Nanobody replacements against a homeodomain-like domain from Alteromonadales

The starting design is a nanobody that sits across the helices and a connecting loop of its target, a homeodomain-like domain from Alteromonadales. All structures and binding changes here are model predictions, not observations. Numbering is sequential along each chain, not by an antibody scheme.

Target: MEKLQTTDSRCLARRENNAQKRIRLLALAHFSEGHNRSEISNILKVSRTSINKWVSDFLERGLVGLEHKTSLVDLPP

Starting design: QVQLVESGGRLVQTGGSLRLSCAASGDGVSRLPLGWFRQAPGKEREFVAAINKNGDDTYYADSVAGRFTISRDNAKNTVALQMNSLKPEDTAIYYCAAIPPGAVYLSDFYWGQGTQVTVSS

Predicted complex (target, then binder):
């Protein structure tokens, strides 16, 4: 029971191997705990602009809004 | 446990204003982010606005930014949506929501039953 809390954003973050998705799940967790974007920015060391985008993406599209898009950085020239 | 009751929806003219209110009750509701969503006929429910527990941080959908203002009063456990410069495309059922800690799906939210807003030309 305790080790299968997959509906909890902190639990999802702990299991997430993709670092960018993990930090977005942590931002969501802090937001759902009531923190403002400046507090979240200080805790996670990310910009307030990024927090705004990630929380808005979640509110608009749920967890799908936090998915990392395909990045050209992953394909060296 | 958490209950949300919206009020204030009605028919208004294009360019008009309307204020929605939501009474929130239940243990810990003053510590939850609150929000407004809406659903027009034939469309999926869409985000409108959200506010953190202290009322000092807000989020707005692009379609309402600058026209709508979300606010909350934790002494009364209410959240309000001031809607100005209303357009026919704002016609929808408006739902109050409370976001529990750790929520990851919109189905995890607490929802009210909705209040109808109709904007006529």
């Amino acid at each position: 029971m305790e080790k299968l809390q997959t509906t909890d954003s902190r639990c999802l973050a702990r299991r997430e191997n993709n670092a960018q998705k993990r930090i977005r799940l942590l931002a969501l967790a802090h937001f759902s705990e009531g923190h403002n974007r400046s507090e979240i920015s200080n805790i996670l060391k990310v910009s307030r602009t990024s927090i705004n985008k990630w929380v808005s993406d979640f509110l608009e599209r749920g967890l799908v809004g936090l998915e990392h898009k395909t990045s050209l950085v992953d394909l060296p020239p | 446990q958490v209950q949300l009751v919206e009020s204030g929806g009605r028919l208004v003219q294009t360019g008009g204003s309307l204020r929605l209110s939501c009474a929130a009750s239940g243990d810990g509701v003053s510590r939850l982010p609150l929000g407004w969503f809406r659903q027009a006929p034939g469309k999926e429910r869409e985000f409108v606005a959200a506010i953190n527990k202290n009322g000092d941080d807000t989020y707005y959908a692009d379609s309402v930014a600058g026209r709508f203002t979300i606010s909350r009063d934790n002494a009364k456990n209410t959240v309000a949506l001031q809607m100005n410069s209303l357009k026919p495309e704002d016609t929808a059922i408006y739902y109050c929501a409370a976001i529990p800690p750790g929520a990851v799906y919109l189905s995890d939210f607490y929802w009210g039953q909705g209040t109808q807003v109709t904007v006529s030309s």

In CDR1, Pro33 rests on target Phe31 and Ser32. CDR2 follows the target loop from Gly34 to Asn36, with Asp57 forming a salt bridge to target Arg37 and Tyr59 lying against target Phe31, Arg37, Val55 and Leu59. CDR3 reaches target Ser9, Phe58 and Leu63, while framework Phe47 covers target Leu59 and Glu60. This design is the first baseline.

The takeaway for P33R+D56N+G102S is that predicted binding deteriorates sharply. The model cannot place this mutant reliably, so its contacts are unknown. Arginine may be too bulky for Pro33's place against target Phe31, but the other replacements also alter hydrogen-bonding positions.

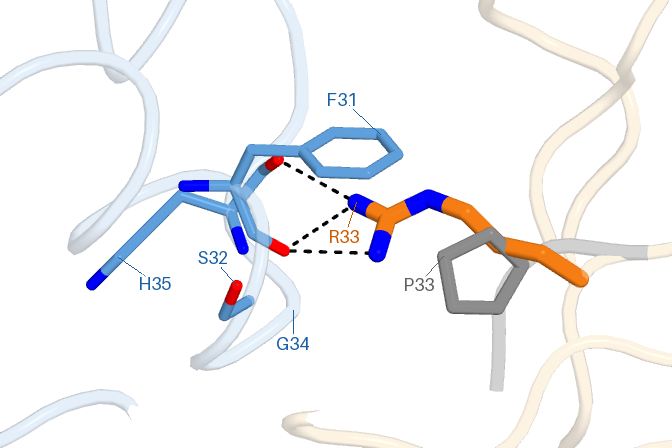
P33R near target Phe31 and Ser32, with the old side chain gray, the new one orange and target residues blue. Dashes in these pictures mark polar contacts in a single prediction; the text follows the consensus of the predictions, so the two can differ.

Assessed alone, G102N is predicted to underperform the baseline. In CDR3, Gly102 hydrogen-bonds through its backbone to target Ser9 and Ser32, whereas asparagine makes no lasting contact. New contacts elsewhere, including binder Ala50 on target Leu59, apparently do not compensate in this background.

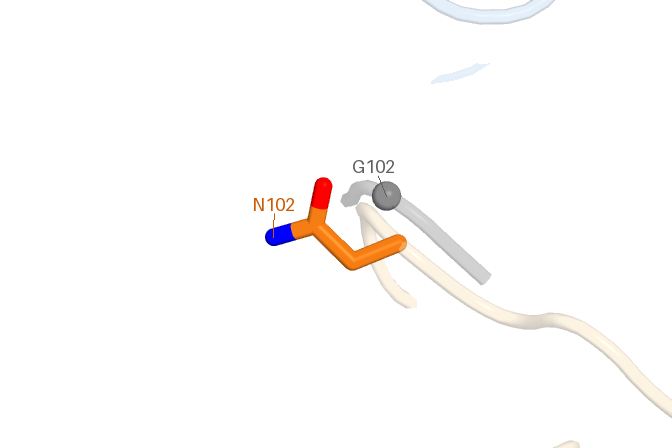
G102N, with the old binder overlaid on the new pose and no target residue near enough to draw.

Once D56S+G102N+F109Y is introduced, the modelled interaction strengthens. The pose shifts, and Asn102 only grazes target Leu63. Binder Ser56 bonds to the backbone of target Gly34, where aspartate bonded to target Asn36. In CDR3, Phe109 lay on target Phe58, while Tyr109 hydrogen-bonds to the backbone of target Phe58, Leu59 and Gly62. A hydroxyl plausibly suits this helix end, where backbone groups lack partners, though no replacement can take sole credit. This mutant becomes the baseline.

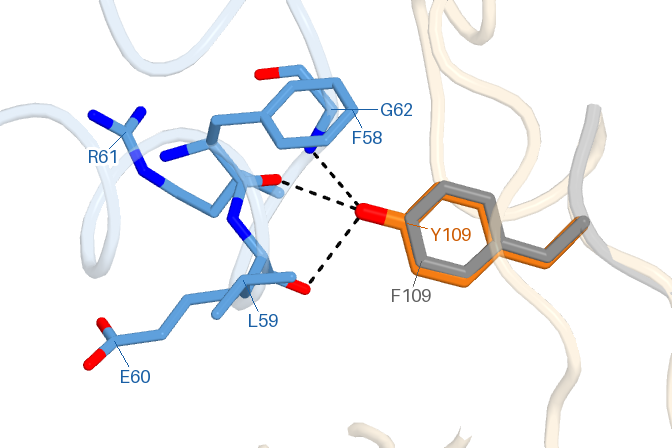
F109Y beside target Phe58, Leu59 and Gly62, with the old binder overlaid on the new pose.

Grafting Y105S onto the baseline improves its predicted grip. The CDR3 tyrosine leans on target Val64, while serine just brushes target Arg61, Gly62 and Val64. Binder Tyr59 also picks up target Asn52. The contacts do not clearly explain the gain, although a smaller residue may let the loop settle. Ser105 is carried forward.

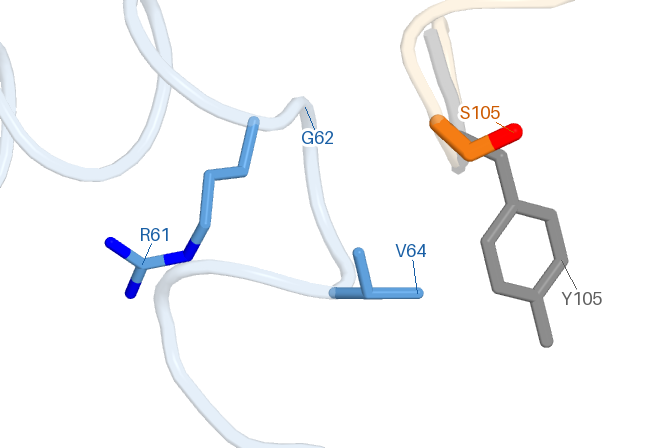
Y105S beside target Arg61, Gly62 and Val64.

Here V104Y keeps predicted binding about steady. Tyrosine preserves valine's backbone hydrogen bonds from CDR3 to target Leu63 and Val64, adds packing on both, and bonds to target Glu67. The extra contacts bring no clear benefit, so the baseline stays.

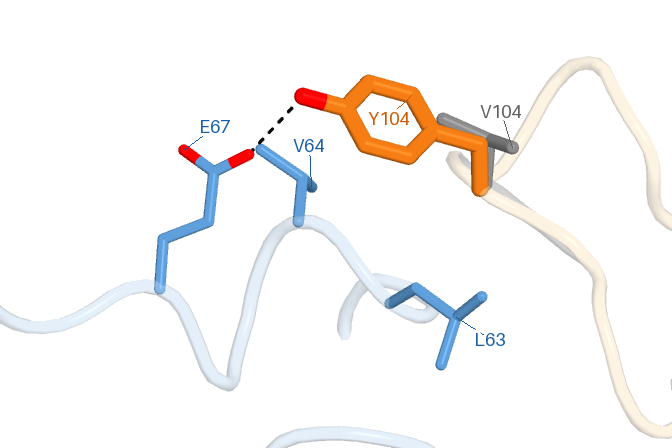
V104Y beside target Leu63, Val64 and Glu67.

Mutant P101A shows essentially no change in computed affinity. Both side chains skim target Ser32 and Phe58, and alanine also skims target Leu63. The proline ring seems dispensable at this point in CDR3. The baseline is unchanged.

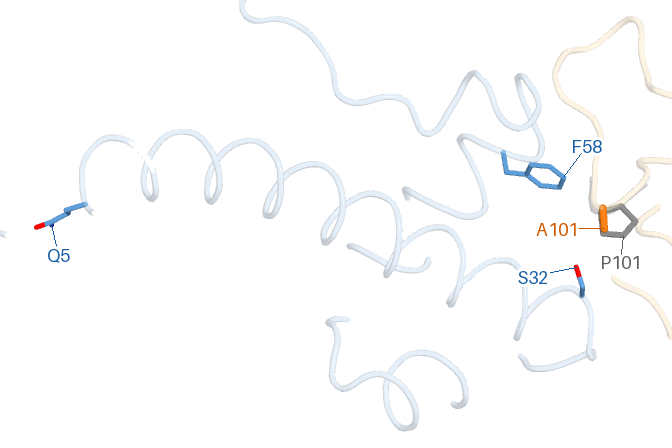
P101A near target Ser32 and Phe58.

For S56H+Y59D+P101V, predicted binding falls steeply. His56 loses serine's bond to target Gly34, and Val101 presses on target Ser32. Asp59 bonds to target Ser56 and still meets target Leu59, but gives up tyrosine's contacts with target Phe31, Arg37, Asn52 and Val55. A short, charged side chain is probably a poor cover for this largely hydrophobic patch.

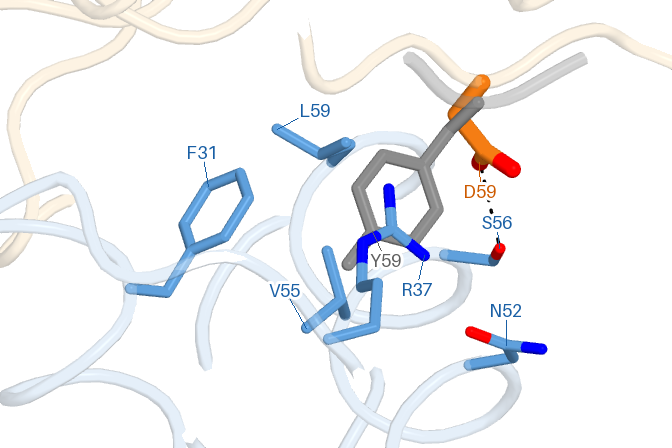
Y59D among target Phe31, Arg37, Val55, Ser56 and Leu59.

On assessment, P33T+P101A+V104Y is predicted to outperform the baseline. Thr33 keeps proline's contact with target Phe31, Ala101 remains peripheral, and Tyr104 again engages target Leu63, Val64 and Glu67. Binder Asn52 gains a bond to the backbone of target His35. Since P101A and V104Y were each neutral alone, the gain may come from Thr33 or from the combination. All three enter the baseline.

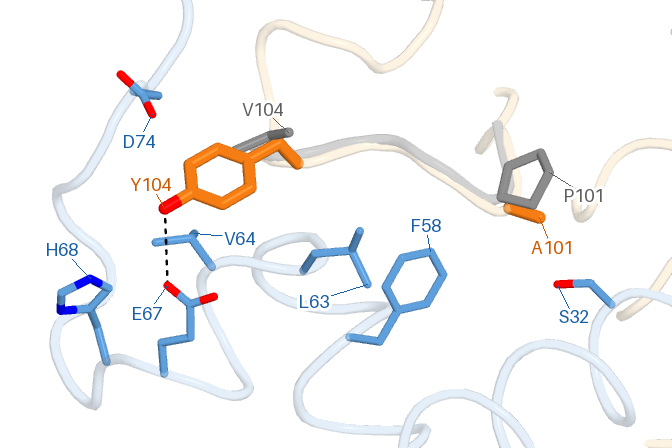
V104Y and P101A near target Phe58, Leu63, Val64 and Glu67, with the old binder overlaid on the new pose.

Once Y104W+S107H+Y109W is in place, the modelled interaction weakens greatly. The pose moves, and the tryptophans trade both tyrosines' hydrogen bonds for packing, Trp104 on target Leu28, Ala29, Phe58 and Leu63, and Trp109 on target Phe58. Binder position 107 makes no stable contact either way. Added hydrophobic bulk seems a poor substitute for those bonds.

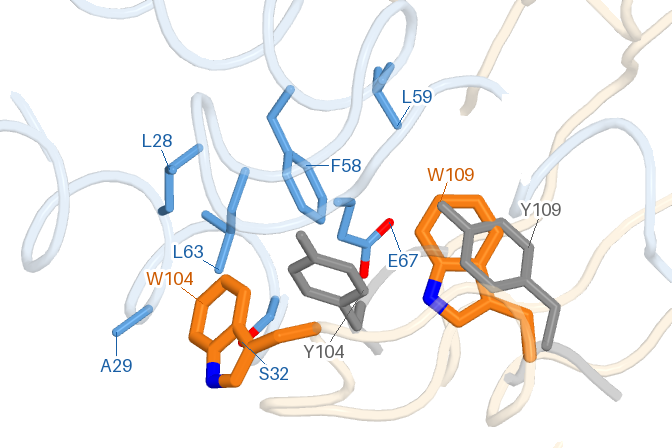
Y104W and Y109W near target Leu28, Phe58 and Leu63, with the old binder overlaid on the new pose.

Grafting on D57N+Y104R+Y109E severely loosens the predicted grip. No dependable pose emerges. Asn57 lacks the charge for the salt bridge to target Arg37, and Glu109 cannot ordinarily donate a hydrogen bond to backbone carbonyls. Either could matter, as could losing the ring of Tyr104.

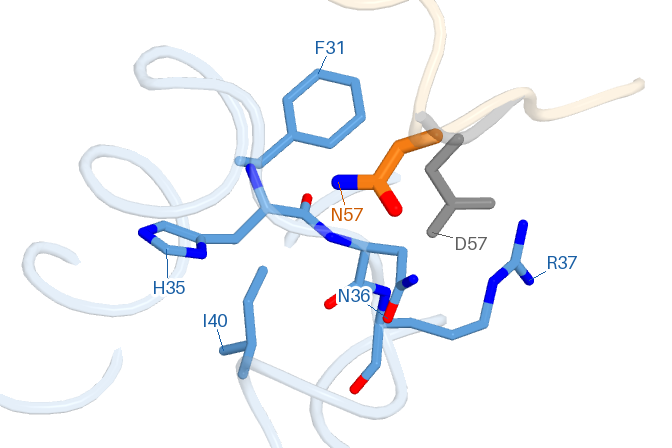
D57N near target Asn36 and Arg37, with the mutant overlaid on the earlier pose.

Here D57Y+I99L+A101H lowers predicted binding by a wide margin. The binder repositions, with Tyr57 touching target Glu2 instead of pairing with target Arg37. In CDR3, Leu99 meets target Leu59 where isoleucine met Phe58, and His101 bonds to target Glu60. Binder Thr58 also loses its bond to target Arg37, suggesting that CDR2 has slipped its anchor.

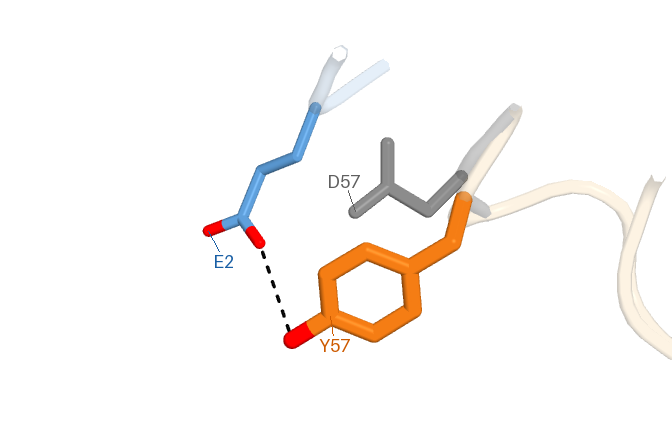
D57Y beside target Glu2, with the old binder overlaid on the new pose.

Mutant T33M+A101I+L106R gives a large loss in computed affinity. Each residue touches more than its predecessor: Met33 adds target Phe58 and Leu59, Ile101 packs against target Leu28, Ser32 and Phe58, and Arg106 adds target Glu60. Binder Asn52, however, loses its bond to target His35. Crowding is a possible cause, as is placing a positive charge where leucine lay on target Arg61.

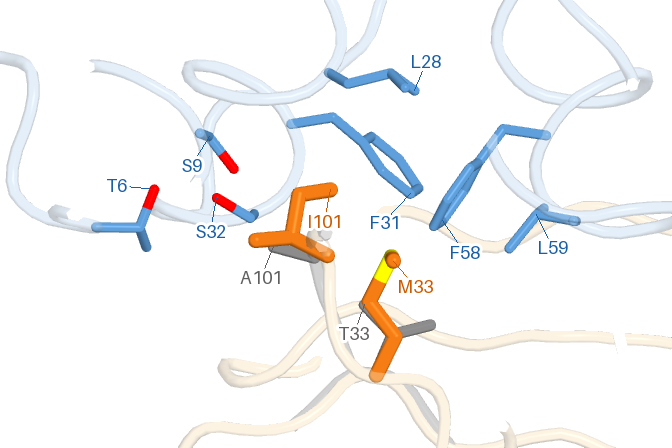
A101I and T33M near target Leu28, Phe31 and Phe58, with the old binder overlaid on the new pose.

The takeaway for N52R+Y59L+S105K is that predicted binding deteriorates heavily. The model finds no trustworthy placement. Arginine may be too long to reproduce binder Asn52's bonds to the backbone of target Phe31 and His35, and leucine is smaller than Tyr59. Lys105 would also bring positive charge near target Arg61.

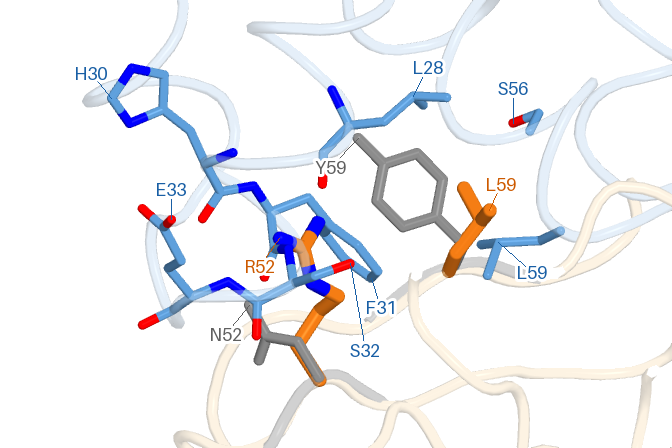
Y59L and N52R near target Phe31, Ser32 and Leu59, with the mutant overlaid on the earlier pose.

Assessed by itself, Y59S is expected to underperform the baseline. Serine hydrogen-bonds to target Arg37 but loses the ring's packing across target Phe31, Arg37, Asn52, Val55 and Leu59. A new salt bridge from binder Lys53 to target Glu33 does not make up the difference. This single replacement suggests that broad coverage here matters.

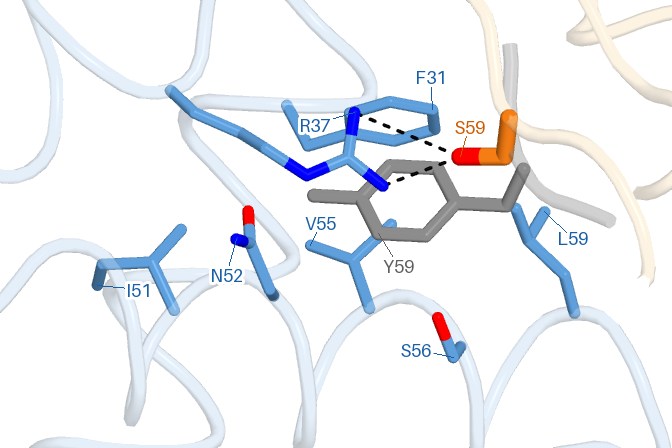
Y59S among target Phe31, Arg37, Val55 and Leu59.

With N52T+L106R+Y109H introduced, the modelled interaction weakens drastically. Thr52 stays on target Phe31 without asparagine's hydrogen bonds. His109 merely grazes target Leu59, apparently too short to bond as tyrosine does. Arg106 remains against target Arg61 and gains a bond to the backbone of target Glu60, seemingly too little to offset the losses.

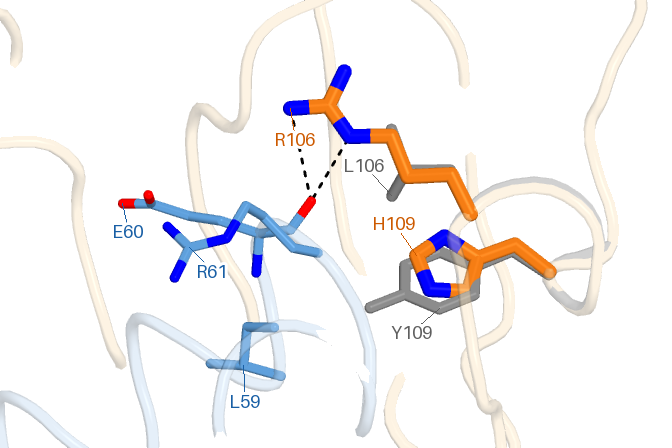
Y109H and L106R near target Leu59, Glu60 and Arg61, with the old binder overlaid on the new pose.

Grafting N54L+L106Q+Y109G onto the baseline greatly loosens its predicted grip. In CDR2, Leu54 still touches target Gly34 but cannot supply asparagine's hydrogen bond. Gln106 swaps packing on target Arg61 for a bond to the backbone of target Glu60, and Gly109 loses all of tyrosine's steady contacts. Their separate costs are unresolved.

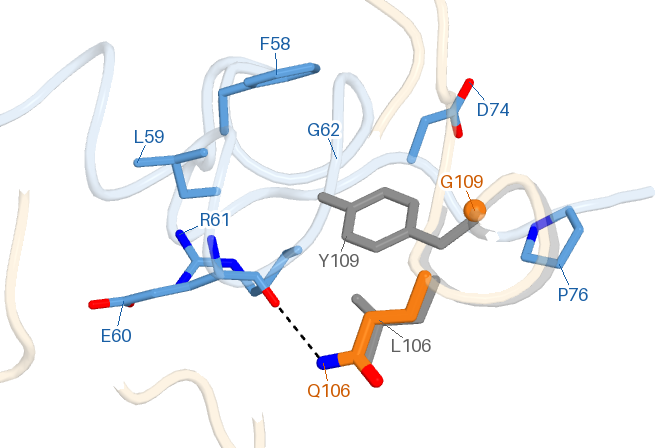
Y109G and L106Q near target Phe58, Glu60, Arg61 and Gly62.

The best design overall carries P33T+D56S+P101A+G102N+V104Y+Y105S+F109Y. It is predicted to bind far better than the start, with a confidently modelled interface.

Final design: QVQLVESGGRLVQTGGSLRLSCAASGDGVSRLTLGWFRQAPGKEREFVAAINKNGSDTYYADSVAGRFTISRDNAKNTVALQMNSLKPEDTAIYYCAAIPANAYSLSDYYWGQGTQVTVSS

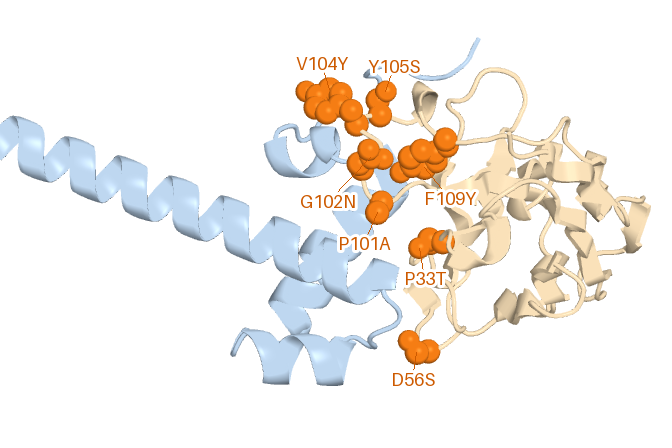
The final complex, with the target pale blue, the binder pale orange and side chains that differ from the start as orange spheres.

The predictions favor a binder that covers the target's hydrophobic patch and hydrogen-bonds to the exposed backbone around it. Target Phe31, Val55 and Leu59 suit a broad aromatic side chain at binder position 59, the requirement best supported by a single replacement. Target Arg37 pairs with acidic Asp57, and the target backbone at Phe31, Gly34 and His35 suits compact polar residues at binder positions 52, 54 and 56. In CDR3, Tyr109 reaches the helix end near target Gly62, Leu106 lies on target Arg61, and position 104 pairs its backbone with target Leu63 and Val64, using either valine or tyrosine.

The predictions also favor modest side chains at binder positions 33, 101 and 105. They argue against shrinking Tyr59, removing the charge of Asp57, replacing Tyr109 or adding bulk simply to touch more of the target, although most of these cautions rest on mutants with several replacements.